# Substitutions at an antibody interface with a bacterial nucleotidyltransferase domain

The target was a nucleotidyltransferase domain-containing protein from Bacteria, and the binder was an antibody Fv made of a heavy chain variable domain (HC) and a light chain variable domain (LC). All structures and outcomes described here were computed, by modelling each complex and scoring its binding interface; none was measured. Residues are numbered sequentially along each chain, not by an antibody scheme.

Target sequence: MRFGLSETEYEFITETIVKPLAAHGATVWCFGSRARGNNLRFSDLDLMVDAPADLQSQLDELAEQLVESNFPYKVDVVQLRNFAKAYLENFYRERVLWDSGLKSEKSQP

Starting design: VH: QVQLVQSGAELKKPGSSVKVSCKASGYTFTQYDMNWVKQAPGQGLEWIGRIITYYGTAHYNQDFKDKATLTVDKSTNTAYMELSSLRSEDTAVYYCARTYGLSLEDWGQGTLVTVSS VL: DIQMTQSPSTLSASVGDRVTITCKASENIIYLLSWYQQKPGKAPKLLIYGADILHTGVPSRFSGSGSGTDFTLTISSLQPDDFATYYCGQFLNFLGTFGQGTKVEVK

This is the structural model for those sequences.
């Protein structure tokens, strides 16, 4: 169970949130209890986005899609540029990258 | 215990190219992006670019987009920077540095590249 | 590109002095500024990130402040180990820039 989610739940977040953001050049990270692996059954899903541009309008659109969906948990998506600095140390300690599944360009020496 | 170990000094002729390596250890390579920084003799720091190690995608300082090419080899935990069409103004120490909190936390020891005829 | 203007370029000080270095960003970078220390022949070393968060192992005589465009590095009581060159840097939107540096040298 990745991030304490069923396969269907994981694929929904990958397709709905992570892939669209990765198409904008973003890296998406899970943090909080679901990244630590000690989440409660209905814990929030906490995601952080680090990107080469301000993606707030894209995040606002994705938040509306999540509200309209049947996804059973609250999903909080925040950009690193807006992340509260009091939480930065814990974030870096616990974060886990959410693989978009998009093919990367080949990088060869 | 994070370490970034760079390849050794290079002496190059104008018009040639050089590839500098930065081997990472002590952490999960693909979970932190890598930066490259130039410091010409007696000068300040100049950011060259950043590569997202997980995806292999790079973002460049405009001044270096036609000079530097950033790549990674995930199987060896190594980042590379290639400088093309070397000129005397490319003589510098080049650092790799790992991103942390929108800052550069861990730095390699530096690689001196000297371009002279 | 976001330009970082650092001042002064050179600062002469004695052990025990309070040292203040400023960095001004051409655009709002919120709190996303970092400070670096570099000694001759050595790689730079992160001192402060997030404008005011001390990196692990950095002595408490170092402090940072500011937000938006105006930032300050302060050394409350200069020690012999603190004679070095200091840089501010920012890396917002995957586009990094550094200040031009401040050399702190013995008076």
């Amino acid at each position: 169970m990745r991030f304490g989610l069923s396969e269907t739940e994981y694929e929904f977040i990958t397709e709905t949130i992570v892939k669209p953001l990765a198409a904008h050049g973003a890296t998406v990270w899970c943090f909080g209890s679901r990244a630590r692996g000690n989440n409660l059954r209905f814990s929030d899903l906490d995601l952080m986005v680090d990107a080469p541009a301000d993606l707030q309008s894209q995040l606002d659109e994705l938040a509306e899609q999540l509200v309209e969906s049947n996804f059973p948990y609250k999903v909080d998506v925040v950009q690193l540029r807006n992340f509260a600095k009091a939480y930065l140390e814990n974030f870096y300690r616990e974060r886990v990258l959410w693989d978009s599944g998009l093919k990367s360009e080949k990088s060869q020496p | 215990q994070v370490q970034l170990v760079q390849s050794g000094a290079e002496l190059k002729k104008p018009g040639s190219s050089v590839k500098v390596s930065c081997k990472a250890s002590g952490y999960t390579f693909t979970q932190y992006d890598m930066n490259w920084v130039k410091q010409a003799p007696g000068q300040g720091l100049e950011w060259i670019g950043r590569i997202i190690t997980y995806y292999g995608t790079a973002h460049y300082n405009q001044d270096f987009k036609d000079k530097a090419t950033l790549t990674v080899d995930k199987s060896t935990n190594t980042a590379y920077m290639e400088l093309s069409s070397l000129r005397s103004e490319d003589t510098a120490v080049y650092y790799c540095a790992r991103t942390y909190g929108l800052s550069l936390e861990d730095w390699g020891q530096g690689t001196l590249v000297t371009v002279s005829s | 590109d976001i330009q970082m203007t650092q001042s002064p370029s050179t600062l002469s000080a004695s052990v025990g002095d309070r040292v203040t270095i400023t960095c001004k960003a051409s655009e709002n970078i919120i709190y996303l500024l970092s400070w670096y220390q570099q000694k001759p022949g050595k790689a730079p070393k992160l001192l402060i990130y997030g404008a005011d968060i001390l990196h692990t192992g950095v002595p408490s005589r170092f402090s940072g402040s500011g937000s938006g465009t105006d930032f300050t590095l302060t050394i409350s009581s200069l020690q012999p180990d603190d004679f070095a060159t200091y840089y501010c840097g920012q890396f917002l939107n995957f586009l990094g820039t550094f200040g031009q540096g401040t050399k702190v040298e013995v008076k």

In the modelled starting complex, both chains contacted the target. HC Arg50, in CDR-H2, formed a salt bridge with target Asp50, while HC Asp33 lay close to that same aspartate with like charge. Also in CDR-H2, HC Tyr54 packed against target Leu97 and Asp99, and HC Tyr55 hydrogen-bonded to Ser100. In CDR-H3, HC Tyr100 packed against target Tyr92. The light chain covered a neighbouring patch: LC Asp52 formed a salt bridge with target Lys85, LC Leu92 packed on Arg81, and LC Phe94 rested against Asp50, Ala51 and Pro52.

Each round started from the best design so far, and its substitutions were carried forward only if the prediction improved.

## 1. HC Y55R

The HC Y55R change was predicted to hurt binding. Tyr55, in CDR-H2, had used its side chain to hydrogen-bond to Ser100 of the target, including its backbone, and had packed on Ser104. Arg55 instead reached the backbone of target Ala26, keeping only the hydrogen bond from its own backbone to Ser104. The likely reason is that the new polar contact did not repay the loss of those at Ser100. The starting design remained the best so far.

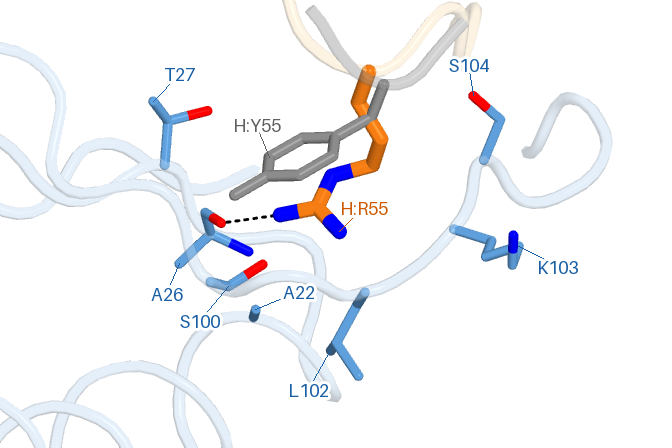
HC Y55R with target residues Ala26, Ser100 and Ser104; the old side chain is gray, the new one orange and the target's residues blue. In every panel, a dashed line is a polar contact in that particular model; a bond that most other predictions lack is treated as absent in the text.

## 2. HC Y100I + LC Y31D

Introduced into the binder together, HC Y100I + LC Y31D gave a predicted affinity that was compromised. In CDR-H3, Tyr100 had packed on target Tyr92, whereas Ile100 packed on Glu89. In CDR-L1, Tyr31 had hydrogen-bonded to the backbone of target Phe83 and packed on Lys85; Asp31 formed a salt bridge with Lys85. The whole pose shifted, and HC Tyr54 lost its contacts with target Asp99. The harm may have come from that shift, but the pair did not show which substitution was responsible. Neither was kept.

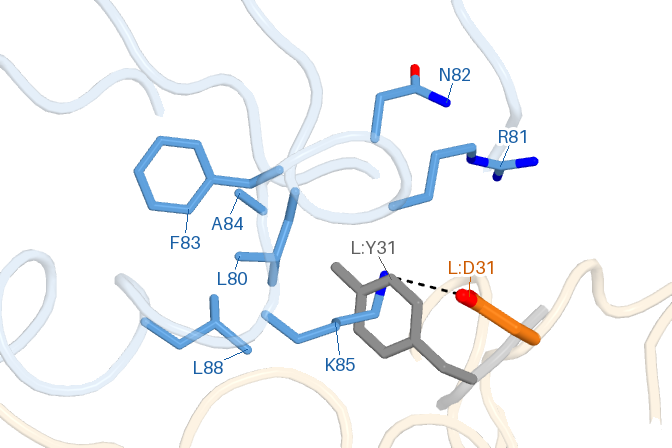
LC Y31D with target residues Phe83 and Lys85.

## 3. HC Q31E + HC Y100I

Binding was evaluated for HC Q31E + HC Y100I, which by prediction hurt binding badly. Residue 31, in CDR-H1, kept the hydrogen bond from its backbone to target Arg95 as glutamate. Ile100 still packed on target Tyr92 and gained a backbone hydrogen bond to Arg95, while the neighbouring HC Gly101 lost its own backbone bond to Tyr92. These modest changes did not account for so large a drop, and the two substitutions could not be separated. The starting design stayed in place.

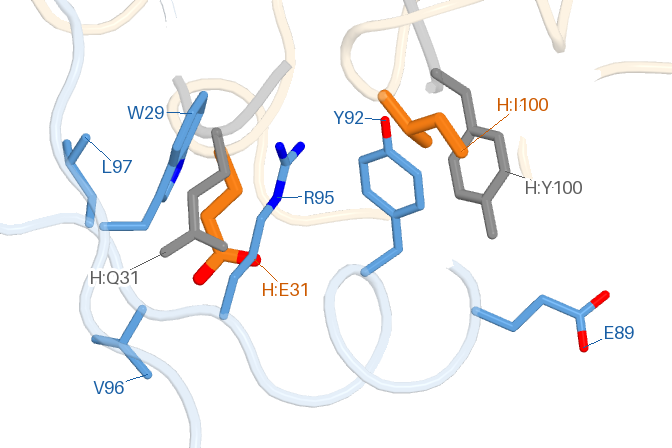
HC Y100I and HC Q31E with target residues Tyr92 and Arg95.

## 4. LC L92R

The LC L92R variant was expected to bind the target far less tightly than the best design so far. Leu92, in CDR-L3, had packed its nonpolar side chain on target Arg81. With arginine there, the model gave no placement that could be trusted, so no new contacts could be described. A plausible reason is that a charged side chain was a poor substitute for leucine's nonpolar packing. The substitution was dropped.

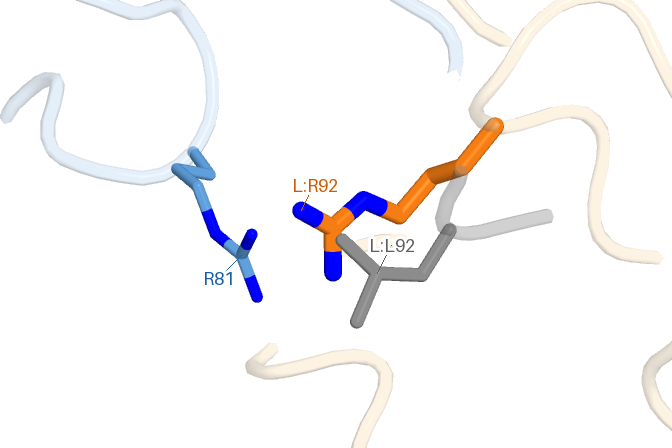
LC L92R with target residue Arg81.

## 5. HC Q31E + LC F94Y

Predicted affinity of the binder for the target following HC Q31E + LC F94Y, with the best design so far as reference, decreased greatly. Before the change, HC Gln31 had hydrogen-bonded through its backbone to target Arg95, and LC Phe94, in CDR-L3, had packed on target Asp50, Ala51 and Pro52. Neither new side chain was positioned reliably, so the contacts gave no explanation, and the fault could not be assigned to either substitution. The starting design was still the reference.

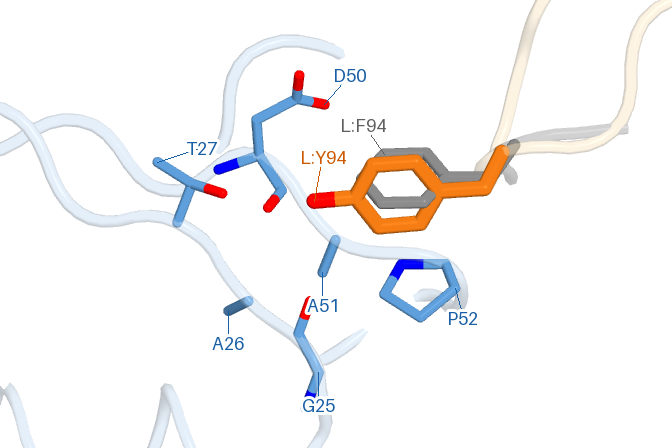
LC F94Y with target residues Asp50, Ala51 and Pro52, the variant laid onto the earlier design's pose.

## 6. HC G101Y + LC F94Y

The HC G101Y + LC F94Y change was predicted to help binding. Gly101, in CDR-H3, had offered only a backbone hydrogen bond to target Tyr92. Tyr101 kept that bond and packed its side chain on target Leu80, Leu88 and Tyr92. LC Tyr94 retained the packing of Phe94 on Asp50, Ala51 and Pro52, and its side chain added a hydrogen bond to the backbone of Asp50. The gain probably reflected the added aromatic surface and the extra polar contact, although their shares could not be separated. Both substitutions were carried forward as the new best design so far.

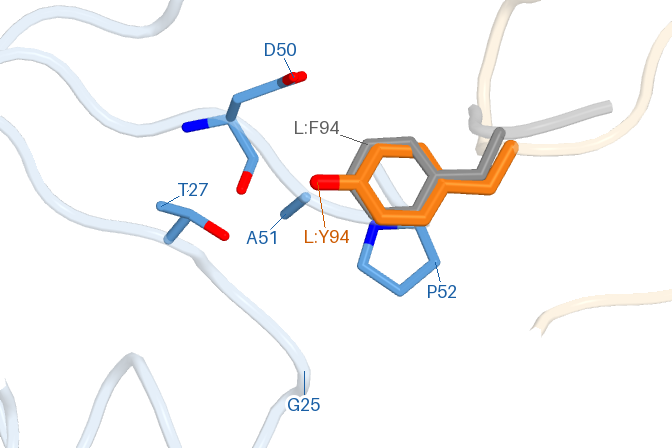
LC F94Y with target residues Asp50, Ala51 and Pro52.

## 7. HC Y55R

Introduced into this new background, HC Y55R gave a predicted affinity that was severely compromised. Here Tyr55 had hydrogen-bonded through its side chain to the backbone of target Ser100. Arg55 lost that bond and packed on Leu102 instead. As in round 1, the loss of tyrosine's hydrogen bonding at Ser100 was the likely cause, and this time the predicted penalty was larger. Tyr55 was retained.

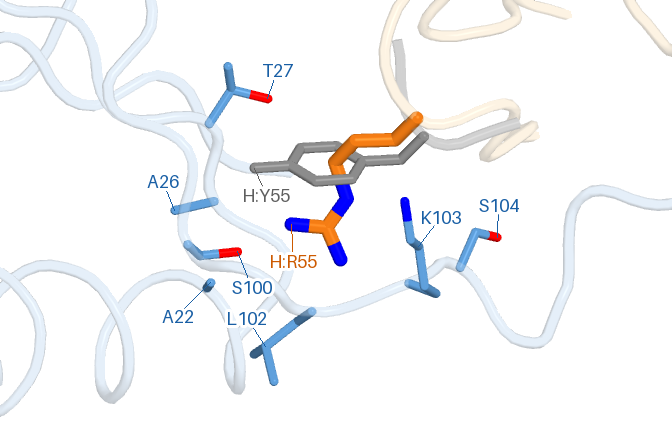
HC Y55R with target residues Ser100 and Leu102.

## 8. HC G56F + HC Y100F

Binding was evaluated for HC G56F + HC Y100F, which by prediction hurt binding badly. Gly56, in CDR-H2, had made a backbone hydrogen bond to target Ser107; Phe56 packed on that serine instead. Phe100 still packed on target Tyr92, as Tyr100 had. Elsewhere, LC Leu92 lost its packing on Arg81, and HC Lys74 came close to Lys103 of the target, a pairing of like charges. Exchanging a hydrogen bond for a nonpolar ring beside a polar serine may have contributed, but the two substitutions were not tested apart. The design from round 6 was kept.

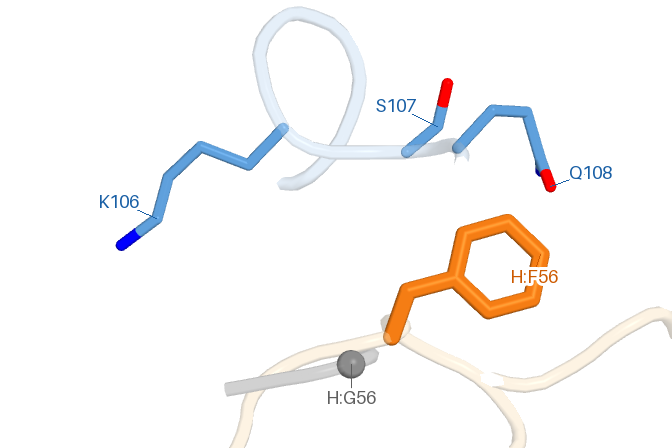
HC G56F with target residue Ser107.

## 9. LC Y31D

The LC Y31D variant was expected to bind the target more tightly than the best design so far. Tyr31 had hydrogen-bonded to the backbone of target Phe83 and packed on Lys85. Asp31 gave up both contacts for a salt bridge with Lys85. The likely reason for the gain is charge: an acidic side chain suited this lysine better than a neutral ring. The same salt bridge had appeared in round 2, where the accompanying HC Y100I and the shifted pose left its value unclear. LC Y31D was carried forward alongside HC G101Y and LC F94Y.

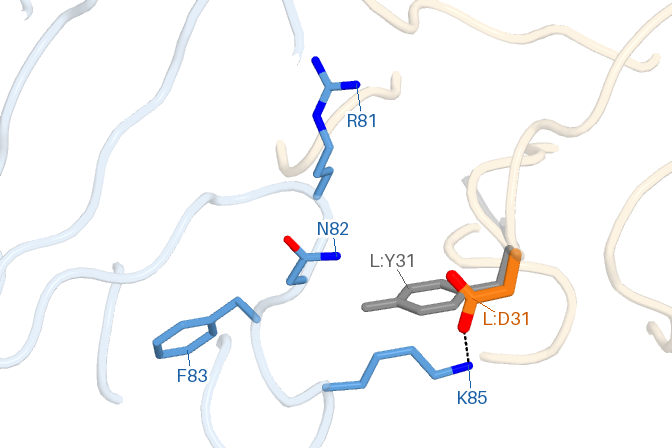
LC Y31D with target residues Phe83 and Lys85.

## 10. HC R50L + HC Y54A

Predicted affinity of the binder for the target following HC R50L + HC Y54A, with the best design so far as reference, decreased greatly. Both positions lie in CDR-H2. Arg50 had formed the salt bridge with target Asp50, and Tyr54 had packed on Leu97 and Asp99 while hydrogen-bonding to Asp99. Neither replacement was placed with confidence. Leucine carries no charge to pair with an aspartate, and alanine has neither ring nor hydroxyl, so losing these contacts was a likely cause, in unknown proportions. The design from round 9 was kept.

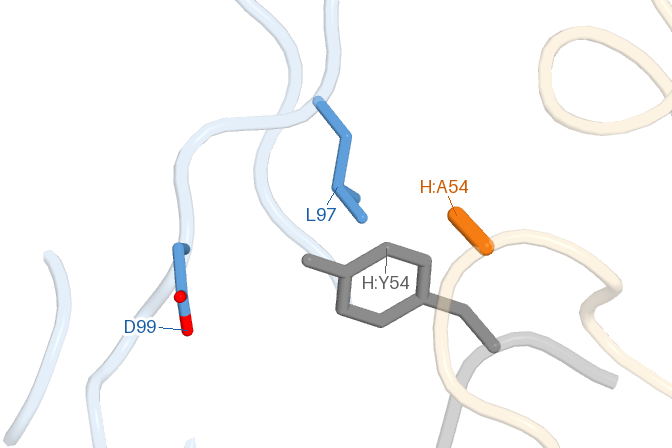
HC Y54A with target residues Leu97 and Asp99.

## 11. HC Q31W

The HC Q31W change was predicted to hurt binding severely. In the best design so far, Gln31 packed on target Trp29 and hydrogen-bonded through its backbone to Arg95. The model did not settle on a reliable position for Trp31. The much larger side chain may have been too bulky for this site, though with no trusted contacts that remained a guess. Gln31 was retained.

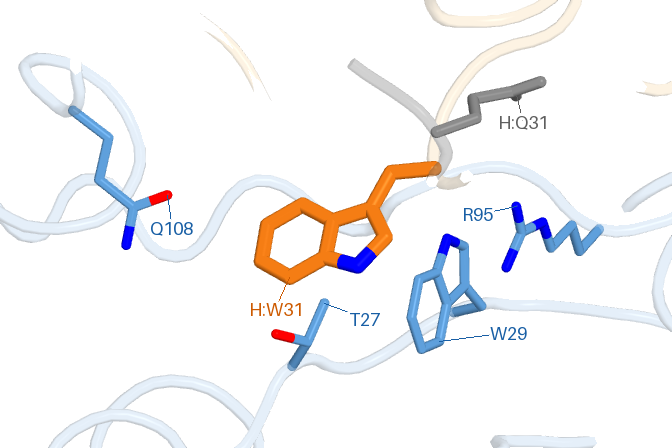
HC Q31W with target residues Trp29 and Arg95.

## 12. HC Y32F

Introduced into the binder, HC Y32F gave a predicted affinity that was conserved. Tyr32, in CDR-H1, had packed on target Tyr92, and Phe32 did the same. The two side chains differ only by a hydroxyl group, which apparently contributed little here; the aromatic ring was enough. With no advantage predicted, the best design so far kept its tyrosine.

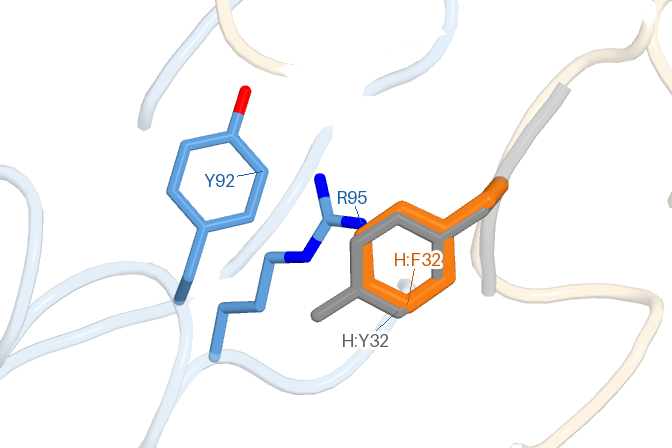
HC Y32F with target residues Tyr92 and Arg95.

## 13. LC L92E + LC N93W

Binding was evaluated for LC L92E + LC N93W, which by prediction hurt binding badly. In CDR-L3, Leu92 had packed on target Arg81, while Asn93 had packed on Pro52 and hydrogen-bonded to Arg81. Neither new residue had a dependable position. Glutamate's charge could in principle have attracted Arg81, yet the pair gave up leucine's nonpolar packing and asparagine's polar contact together, which may explain the drop. Which loss mattered more was not resolved, and both original residues stayed.

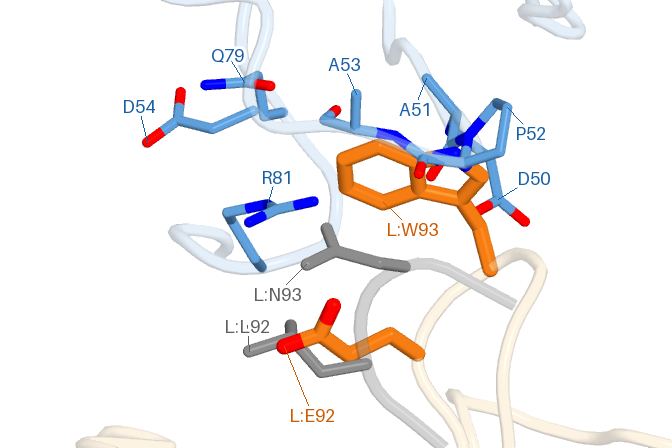
LC N93W and LC L92E with target residues Pro52 and Arg81, the variant laid onto the earlier design's pose.

## 14. LC G50N + LC D52E

The LC G50N + LC D52E variant was expected to bind the target far less tightly than the best design so far. In CDR-L2, Gly50 had made a backbone hydrogen bond to target Lys85, and Asp52 a salt bridge with the same lysine. Glutamate preserved the charge but was longer, and asparagine added a side chain where there had been none. The added bulk may have disturbed a close fit, but neither residue was placed reliably and their effects were not separated. The pair was rejected.

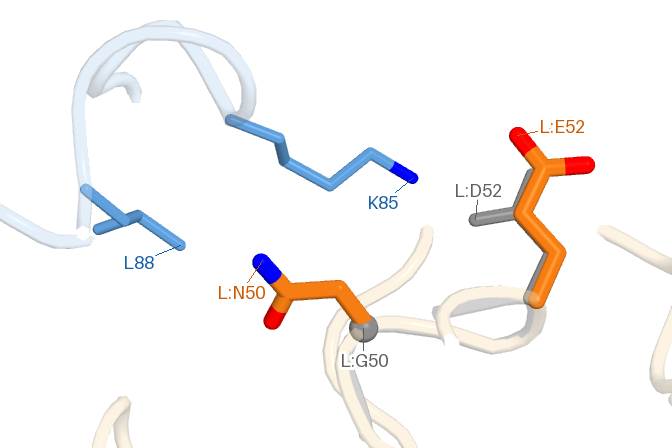
LC G50N and LC D52E with target residues Lys85 and Leu88, the variant laid onto the earlier design's pose.

## 15. LC D52Y

Predicted affinity of the binder for the target following LC D52Y, with the best design so far as reference, decreased greatly. Asp52 had formed its salt bridge with target Lys85. Tyrosine has no negative charge to replace it, the probable reason for the drop, although Tyr52 itself was not confidently positioned. Asp52 was retained.

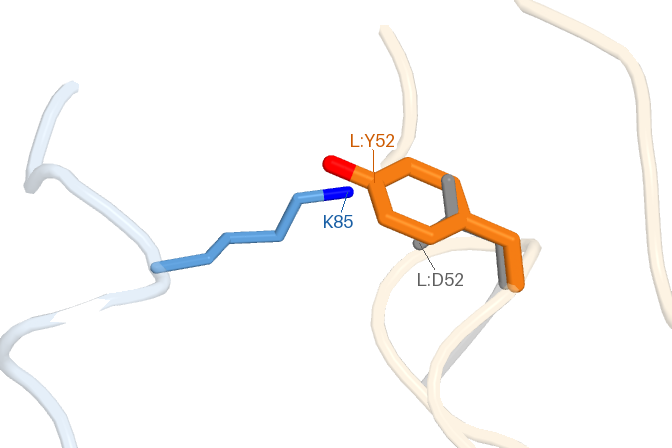
LC D52Y with target residue Lys85, the variant laid onto the earlier design's pose.

## The final design

The best design overall was the one reached in round 9, carrying HC G101Y, LC F94Y and LC Y31D. It was predicted to be far better than the starting design, with a confidently modelled interface.

Final design: VH: QVQLVQSGAELKKPGSSVKVSCKASGYTFTQYDMNWVKQAPGQGLEWIGRIITYYGTAHYNQDFKDKATLTVDKSTNTAYMELSSLRSEDTAVYYCARTYYLSLEDWGQGTLVTVSS VL: DIQMTQSPSTLSASVGDRVTITCKASENIIDLLSWYQQKPGKAPKLLIYGADILHTGVPSRFSGSGSGTDFTLTISSLQPDDFATYYCGQFLNYLGTFGQGTKVEVK

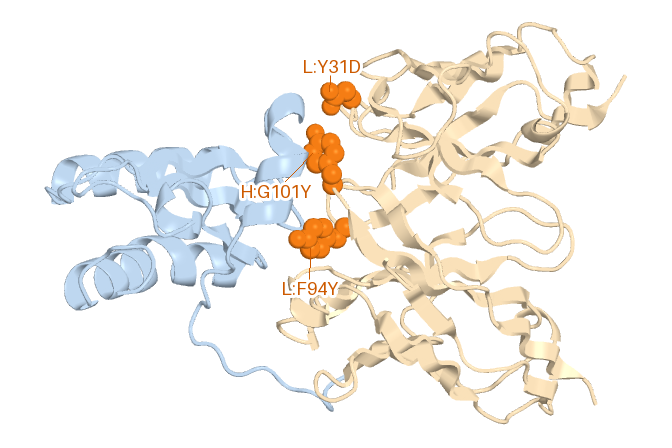
The whole final complex, with the target in pale blue, the binder in pale orange and the side chains that differ from the start as orange spheres.

## What this target wants from a binder

The predictions favored acidic side chains around target Lys85. Aspartate at LC 31 improved on tyrosine when tested alone, and replacing LC Asp52 with tyrosine was costly. Charge alone may not be enough, since glutamate at LC 52 also failed, though only alongside LC G50N.

Around target Tyr92, Leu80 and Leu88, they favored aromatic surface. Tyrosine at HC 101 was part of a successful pair, and at HC 32 either tyrosine or phenylalanine served. Tyrosine at HC 100 was never improved upon, but its replacements were always tested with other changes.

Near target Ser100, tyrosine at HC 55 was clearly preferred to arginine, in two backgrounds. HC Arg50, facing target Asp50, and HC Tyr54, beside Leu97 and Asp99, appeared worth keeping, although they were only replaced together. On the light chain, tyrosine at LC 94 suited the stretch from Asp50 to Pro52 when paired with HC G101Y, but failed alongside HC Q31E.

The predictions advised against arginine in place of LC Leu92, which packs on target Arg81, and against tryptophan at HC 31. Glutamate at either position also accompanied poor outcomes, but never on its own, so its separate effect remains open. The same doubt covers HC G56F, LC G50N and LC N93W.